Client: The target is a YtkA-like domain-containing protein: MKKLLFLLLALVAVGAKAQGLKGTIDLKDSVINRSIPFEVAAGAKNLKYAVRADLTNGEATLTFTDPKGKKAGGFTLSSKTKGGGSERSKVESSESTSTPVAGTWNLAIKTEKATGRITYDIEVIKP

The starting nanobody is: QVQLQESGGGLVQPGGSLRLSCAASGTTLGLRAMGWYRQAPGKERELVASIAGRSGPYYAESVEGRFTISRDNVKNTLYLQMNSLKPEDTAMYYCRDQSTFSWGQGTQVTVSS

Computed backbone of the complex, before any changes:
């Protein structure tokens, strides 16, 4: 009884300290328009987000907005195949914000005939 | 239309350093996705380093720890600091706006003893 309760408390305590959203989007001549909302609770200590985008063809636009609709990050990539090779576009972008605005943040991902991979890792650090 | 002009290439001995510049006009660099590419004779153009947003530059494995990409939005200029240069770094180096297909004309880097 006490061992089982102790294990449950340990698991809950670990899970309660961090809140995250991760994803990988594989693109194969893809057109997507995805909105990924992410909630930031009042009193959050830090908001970290990392995005990696690697395109061999097409376009991708990523936009990260805060709860007030203000752009907090983002970029556009374009790549195309030319001749016997491709003009690969690859970026890695990360940001860390202390005492982030509470509410719904949004990562918008739009692609146009894109081939490649987008990964994102959004993490809220609580007190 | 963004116009890009590279400079700072040259002949350097192995182990030496060069700083490449890419002056932009027609728009501000801001937080745009920008990259440095290189093309050695007979090879495809390859991405060497890129920067987007405020932090977290990307580097190709072959140059990690030796090259540093940066930008100065006051001068509207992208930089590539190249340290510990090797003969394998010999190439034409190009600046590119990754959000469009705008390229510079390139600047030659030759690493030879």
């Amino acid at each position: 009884m006490k061992k089982l309760l102790f294990l449950l408390l340990a698991l809950v305590a670990v899970g309660a300290k961090a809140q995250g959203l991760k994803g990988t989007i594989d693109l194969k001549d893809s057109v997507i328009n995805r909105s990924i909302p992410f909630e930031v609770a009042a009193g959050a200590k830090n908001l970290k987000y990392a995005v990696r985008a690697d395109l061999t063809n097409g376009e991708a636009t990523l936009t990260f907005t805060d709860p007030k609709g203000k752009k907090a990050g983002g970029f556009t990539l374009s790549s195309k195949t030319k001749g016997g090779g491709s003009e690969r576009s690859k970026v890695e972008s990360s940001e860390s914000t202390s005492t982030p605005v509470a509410g719904t943040w949004n990562l918008a991902i739009k692609t146009e005939k894109a081939t490649g991979r987008i990964t994102y890792d959004i993490e809220v650090i609580k007190p | 239309q963004v116009q890009l002009q590279e400079s700072g290439g040259g002949l350097v001995q192995p182990g030496g350093s060069l700083r490449l510049s890419c002056a932009a006009s027609g728009t501000t660099l801001g937080l745009r996705a920008m990259g440095w590419y290189r093309q050695a004779p007979g090879k495809e153009r390859e991405l060497v380093a890129s920067i987007a947003g405020r932090s977290g530059p990307y580097y190709a494995e072959s140059v990690e720890g030796r090259f540093t990409i940066s930008r100065d939005n006051v001068k509207n200029t992208l930089y590539l600091q190249m340290n510990s240069l090797k003969p394998e770094d010999t190439a034409m180096y190009y600046c590119r706006d990754q959000s469009t297909f705008s390229w510079g004309q390139g600047t030659q880097v030759t690493v030879s003893s």

Consultant: Every structure here, and every verdict on binding, is computed rather than measured.

Client: Numbering each chain sequentially, would Ser50Arg strengthen the binder's grip?

Consultant: No, it is predicted to weaken it greatly. Ser50, in the binder's CDR2 loop, hydrogen-bonds to the backbone of target Lys90. The mutant has no reliable bound position, perhaps because arginine is too bulky to sit so near that strand.

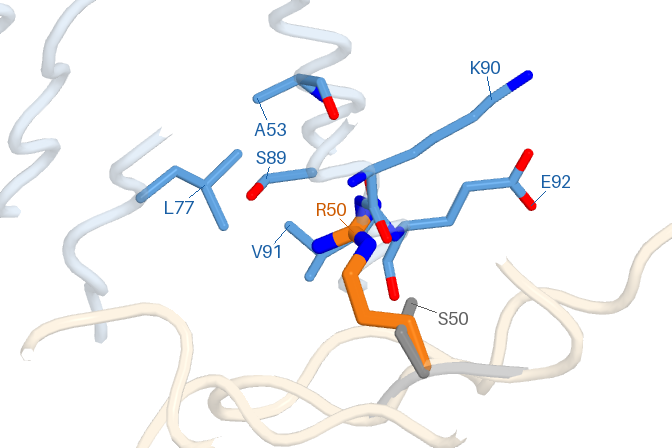
Ser50Arg overlaid on the parent's pose near target Lys90 and Val91, with the old side chain gray, the new one orange and target residues blue. Dashes in these pictures mark polar contacts in a single prediction; the discussion ignores those that don't recur across predictions.

Client: Is Pro57Arg predicted to improve on the parent?

Consultant: No, it is a step backward. Pro57 in CDR2 only grazes target Glu92, yet with arginine the binder's placement becomes uncertain. So faint a contact doesn't explain the loss.

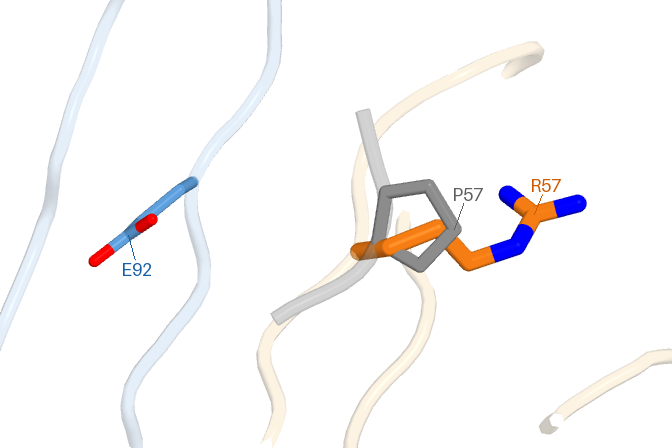
Pro57Arg beside target Glu92.

Client: Does the Ser55His mutant hold the target more tightly?

Consultant: Yes, by prediction, and it becomes the parent. Ser55 in CDR2 hydrogen-bonds to the backbone of target Ser94; His55 pairs with it backbone to backbone, and binder Phe101 gains contact with target Glu87. Histidine may favor a loop shape suited to that pairing.

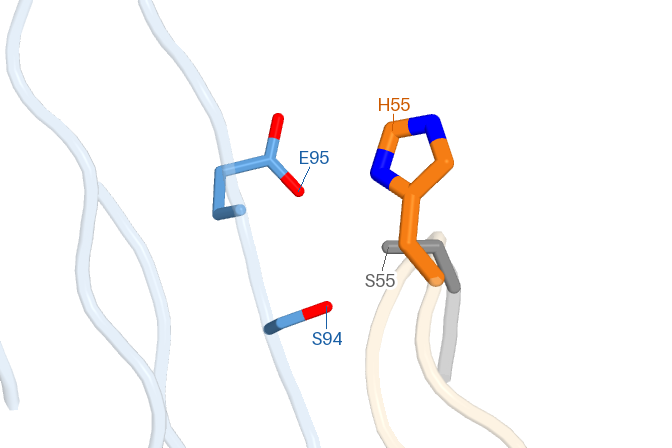
Ser55His with target Ser94 and Glu95.

Client: Are Gly56Leu and Tyr58Arg together tolerated without loss of affinity?

Consultant: No, much of the predicted affinity is lost. In CDR2, Gly56 skims target residues 92 to 94, while Tyr58 rests against target Lys90 and Glu92. The mutant has no dependable fit. Leucine might crowd the strand, or arginine repel the lysine, but their effects can't be separated.

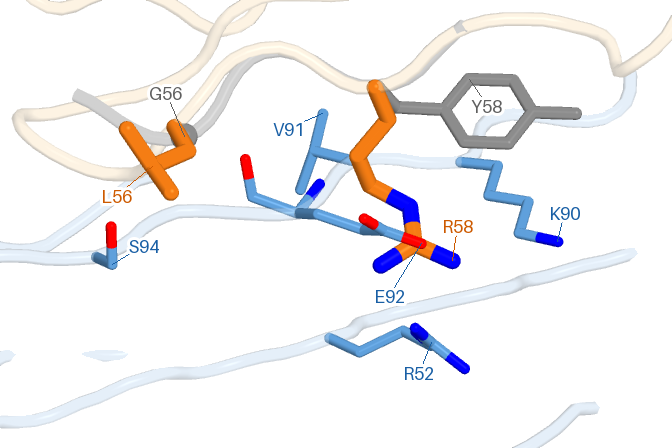
Gly56Leu and Tyr58Arg overlaid on the parent's pose near target Lys90, Glu92 and Ser94.

Client: Does Ser50Asn reduce the binder's affinity?

Consultant: Yes, computed affinity falls sharply. Serine bonds to the backbone of target Lys90, whereas asparagine gives no convincing complex. Since even this modest, polar replacement fails, the site probably needs something as small as serine.

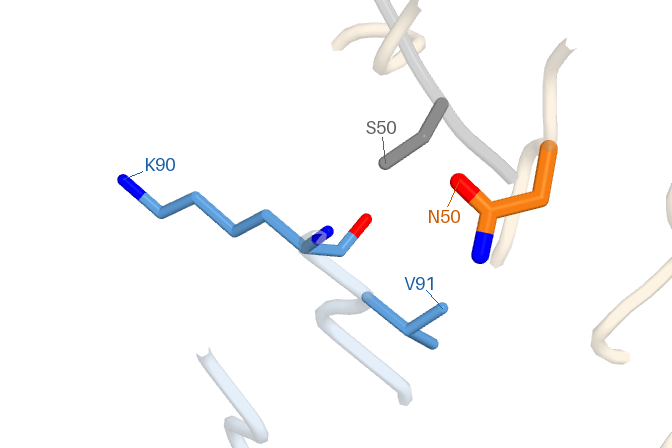
Ser50Asn with target Lys90 and Val91.

Client: Tyr58Phe: good idea or bad idea for binding?

Consultant: Bad idea in this parent; predicted binding drops steeply. Tyr58 lies against target Lys90 and Glu92, and removing its hydroxyl leaves the docking uncertain. That hydroxyl shows no hydrogen bond to the target, so the contacts offer no clear reason.

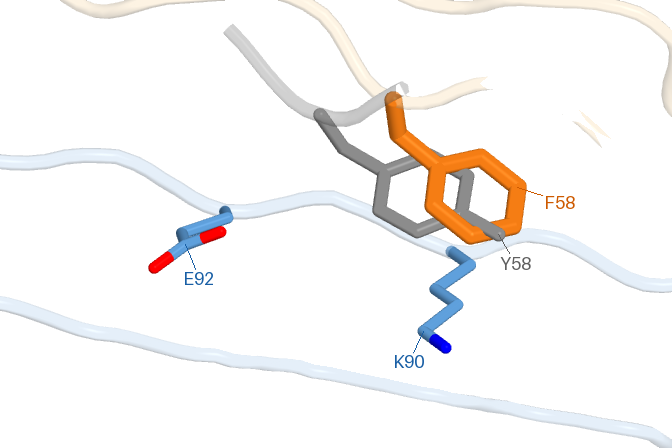
Tyr58Phe with target Lys90 and Glu92.

Client: Would Gln98Met strengthen the grip?

Consultant: Yes, modelled binding strengthens, and the mutation is kept. Gln98 in CDR3 touches target Leu77 and Ser89 and pairs backbones with target Ser78. Methionine retains all that and also reaches target Val91. A hydrogen bond to the target's Lys90 backbone goes, as does binder Phe101's contact with target Glu87, but a nonpolar chain between leucine and valine plausibly outweighs both.

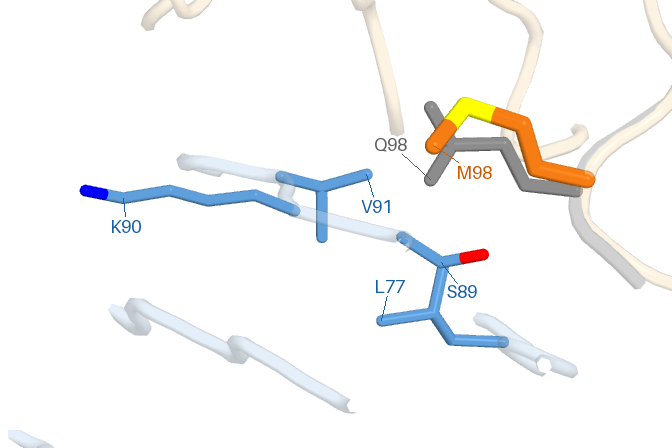
Gln98Met among target Leu77, Ser89, Lys90 and Val91.

Client: Is Gly56Asn with Met98Arg expected to improve on the parent?

Consultant: No, it is a large step backward. The parent has Gly56 lightly touching target residues 92 to 94 and Met98 against target Leu77 and Val91; the mutant can't be placed reliably. A charge in that nonpolar patch is a likely problem, though losing glycine's flexibility could also matter.

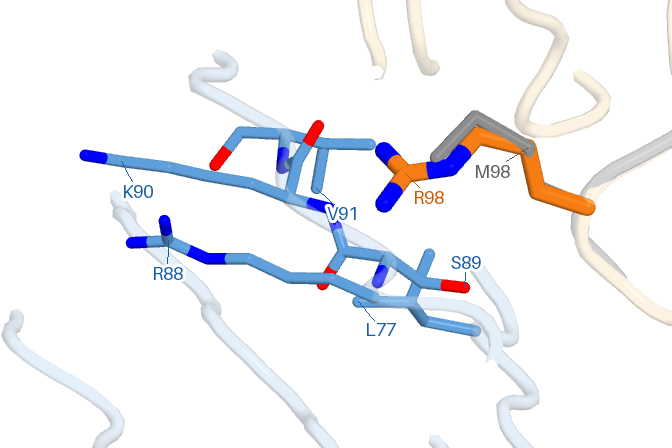
Met98Arg overlaid on the parent's pose near target Leu77, Ser89 and Val91.

Client: Does the Met98Ala mutant hold on more tightly?

Consultant: Seemingly not; its predicted grip loosens greatly, and no clear binding mode emerges. Alanine is presumably too short to fill methionine's space among target Leu77, Ser89 and Val91.

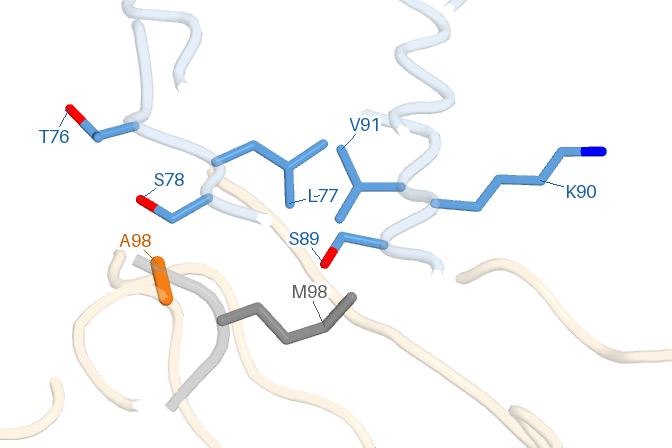
Met98Ala overlaid on the parent's pose near target Leu77, Ser89 and Val91.

Client: Is Ser99Asn tolerated without loss of affinity?

Consultant: No, computed affinity is lost. Ser99 in CDR3 contacts target Thr76 and bonds through its backbone to target Ser78. Asparagine keeps both and adds a hydrogen bond to Thr76, so the contacts don't account for the decline. An extra hydrogen bond need not be a net gain.

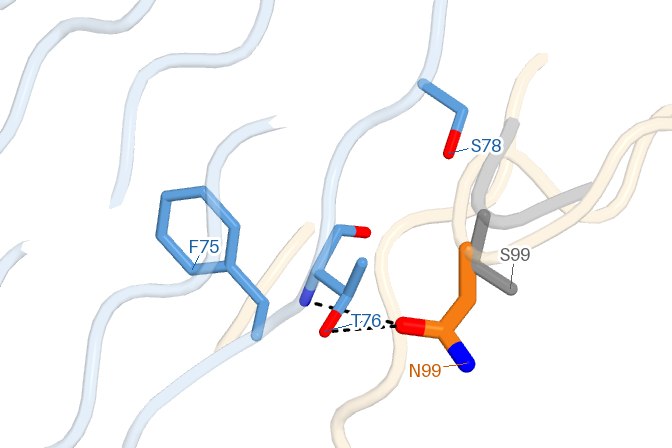
Ser99Asn with target Phe75, Thr76 and Ser78.

Client: Does Met98Arg alone reduce affinity?

Consultant: Yes, the predicted reduction is large. Methionine's fit against target Leu77, Ser89 and Val91 gives way to an uncertain placement. Arginine thus does harm without any change at binder position 56, probably because burying its charge is costly.

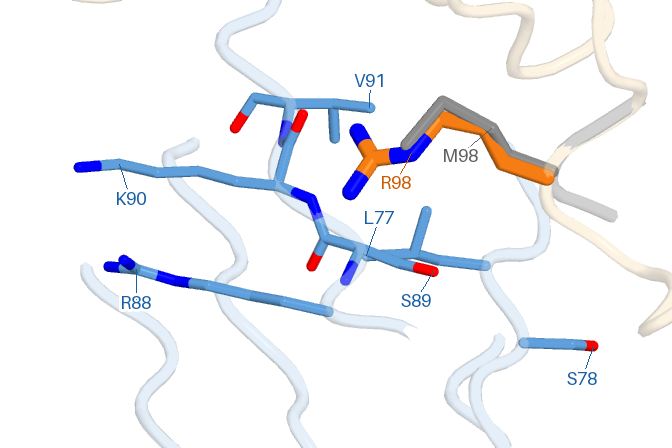
Met98Arg overlaid on the parent's pose near target Leu77, Ser78, Ser89 and Val91.

Client: Arg54Lys with Thr100Asn: good idea or bad?

Consultant: Bad idea; expected binding drops a long way. Arg54 in CDR2 forms a salt bridge with target Glu95, which lysine hardly touches despite carrying the same charge as arginine. Binder His55 also loses its backbone bond and packing with target Ser94. Position 100 in CDR3 only brushes target Ser78 either way, so suspicion falls on lysine, although it isn't isolated.

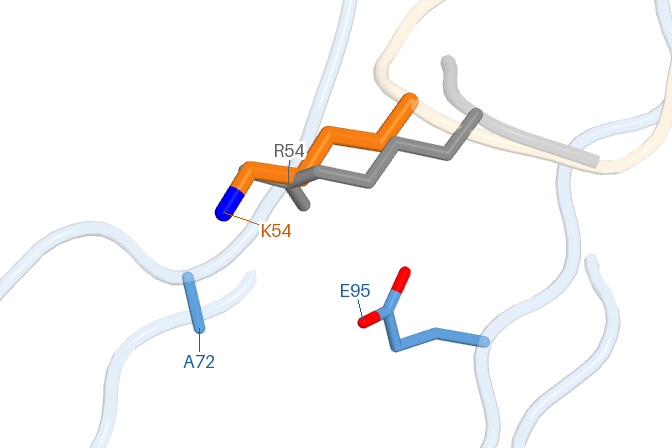
Arg54Lys with target Ala72 and Glu95.

Client: Would Tyr58Glu with Thr100Ser strengthen the grip?

Consultant: No, the modelled grip is far weaker. Tyr58 now covers target Lys90, Val91 and Glu92, while Thr100 grazes target Ser78; the mutant has no trustworthy arrangement. Glutamate removes the ring and may repel Glu92, but either mutation could contribute.

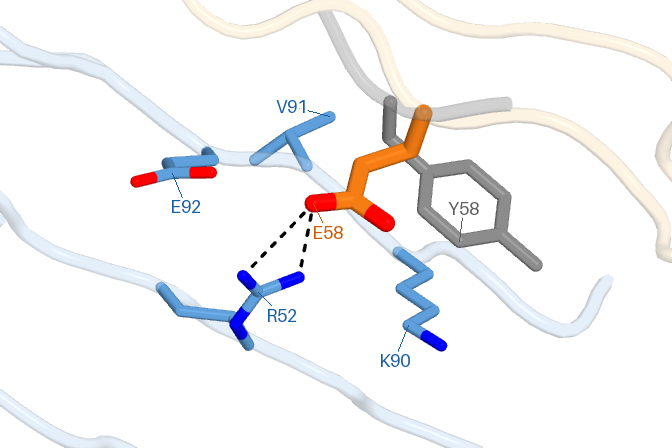
Tyr58Glu with target Arg52, Lys90, Val91 and Glu92.

Client: Is Tyr58Asn predicted to be an improvement?

Consultant: No, it is a major setback. Asparagine still meets target Lys90 and Glu92 but loses Val91, and binder His55 no longer rests against target Ser94. A small amide seems a poor substitute for a broad aromatic surface.

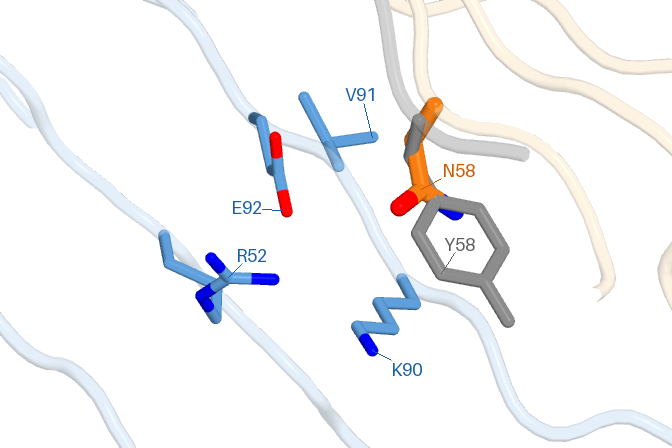
Tyr58Asn with target Arg52, Lys90, Val91 and Glu92.

Client: Does the Arg54Ile mutant hold on more tightly?

Consultant: Seemingly not; its computed grip is much looser. Isoleucine still touches target Glu95 but cannot form the salt bridge, and binder His55 loses its backbone bond to target Ser94. Both bonds also vanish in the lysine-containing mutant, suggesting that arginine anchors this part of CDR2.

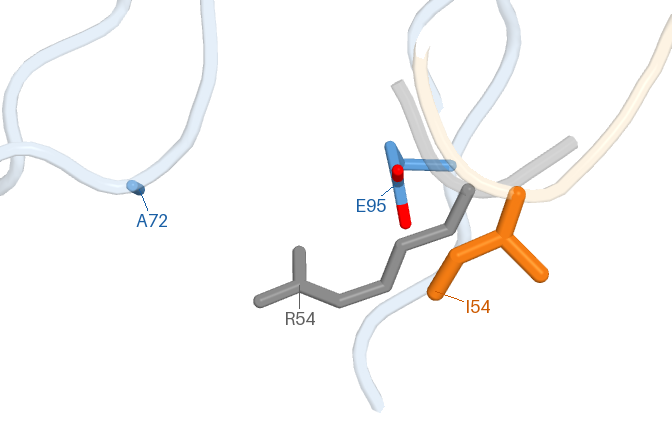
Arg54Ile with target Ala72 and Glu95.

Client: Are Tyr58Phe and Arg96Ser tolerated together?

Consultant: Yes, predicted affinity even improves, and both are carried forward. Phe58 keeps target Lys90 and Glu92 but drops Val91. Arg96 in CDR3 hydrogen-bonds to target Ser89 and the Ser78 backbone, whereas serine makes no lasting contact. Meanwhile, binder framework Arg45 gains packing and a salt bridge with target Glu87.

Removing the bulky Arg96 may let the binder settle differently. However, Arg96Ser isn't seen alone, and the earlier Tyr58Phe mutant also lacks Met98, so the credit belongs to the combination.

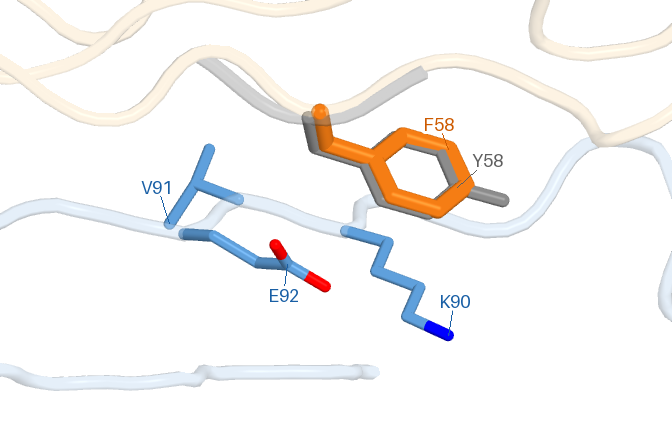
Tyr58Phe with target Lys90, Val91 and Glu92.

Client: Does Pro57Arg reduce affinity in this parent?

Consultant: No, it raises predicted affinity and is kept. Either residue only skims target Glu92. Opposite charges might attract at a distance, but no salt bridge appears, and the contacts don't explain why the same mutation hurts the starting design. Its effect appears to depend on the other mutations present.

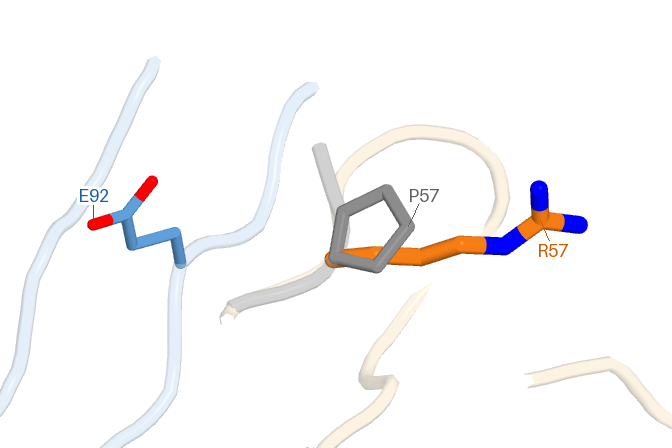
Pro57Arg beside target Glu92.

Client: His55Ser with Arg57Pro: good idea or bad?

Consultant: Bad idea; modelled binding drops, so His55 and Arg57 stay. Serine still hydrogen-bonds to target Ser94 but lacks histidine's packing and backbone pairing there, while position 57 remains in faint contact with target Glu92. The result agrees with the separate gains from the two mutations being undone.

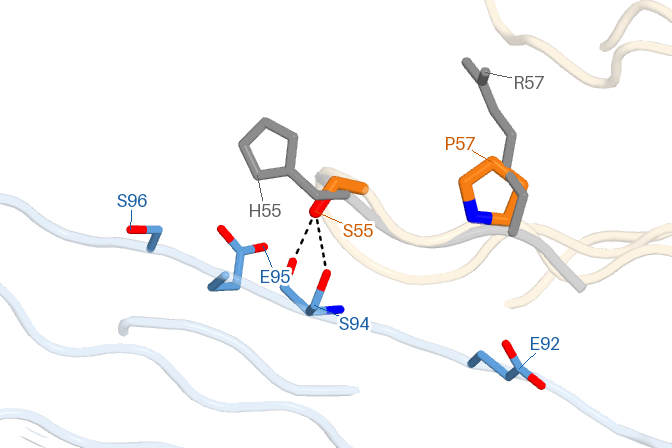
His55Ser and Arg57Pro with target Glu92, Ser94, Glu95 and Ser96.

Client: Would Leu29Ile with Ser99Asn strengthen the grip?

Consultant: No, predicted binding stays roughly level, and the parent stands. Position 29 in CDR1 has no stable target contact with either residue, and Asn99 keeps serine's contacts with target Thr76 and Ser78. These don't reveal why Ser99Asn's earlier penalty is absent.

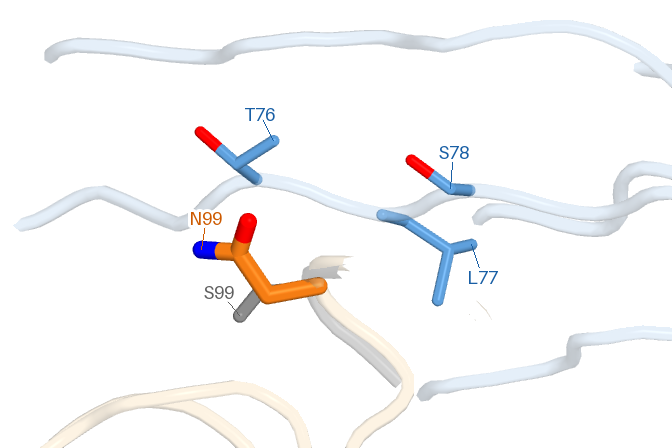
Ser99Asn with target Thr76, Leu77 and Ser78.

Client: Which design is best overall?

Consultant: The one carrying Ser55His, Pro57Arg, Tyr58Phe, Arg96Ser and Gln98Met. It is predicted to bind far better than the start, with a confidently modelled interface.

Its sequence is: QVQLQESGGGLVQPGGSLRLSCAASGTTLGLRAMGWYRQAPGKERELVASIAGRHGRFYAESVEGRFTISRDNVKNTLYLQMNSLKPEDTAMYYCSDMSTFSWGQGTQVTVSS

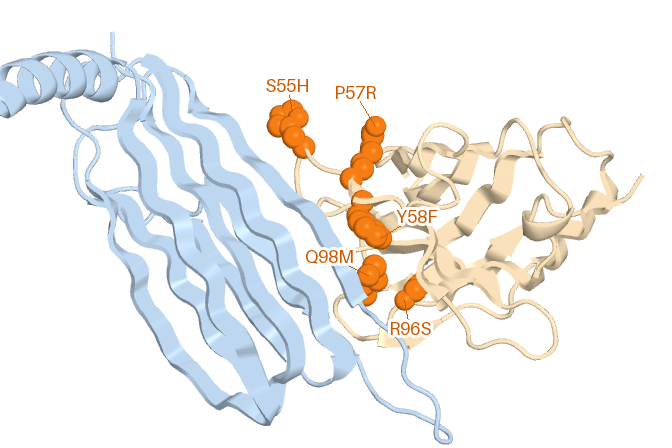
The whole final complex, with the target pale blue, the binder pale orange and side chains that differ from the start as orange spheres.

Client: What does this target want from a binder?

Consultant: The predictions favor hydrogen bonds to the backbone of its strands, supported by closely fitting side chains. At binder position 98, they favor long, nonpolar methionine against target Leu77 and Val91. In CDR2, they favor small Ser50 at the target's Lys90 backbone, Arg54 bridging to target Glu95, His55 paired with target Ser94, and an aromatic ring at 58 over target Lys90 and Glu92.

Binder Arg45, Phe101 and Trp103 gather around target Glu87, and binder Tyr37, Leu47 and Ala52 add contacts, though no mutant probes these six. Asparagine offers no advantage over serine at binder position 99.

The predictions argue against enlarging binder residue 50, replacing Arg54, removing the ring at 58, and putting a tiny or positively charged side chain at 98. They favor Phe58 only alongside Ser96 and Met98, and Arg57 only with the other retained mutations, so neither should be assumed to help alone.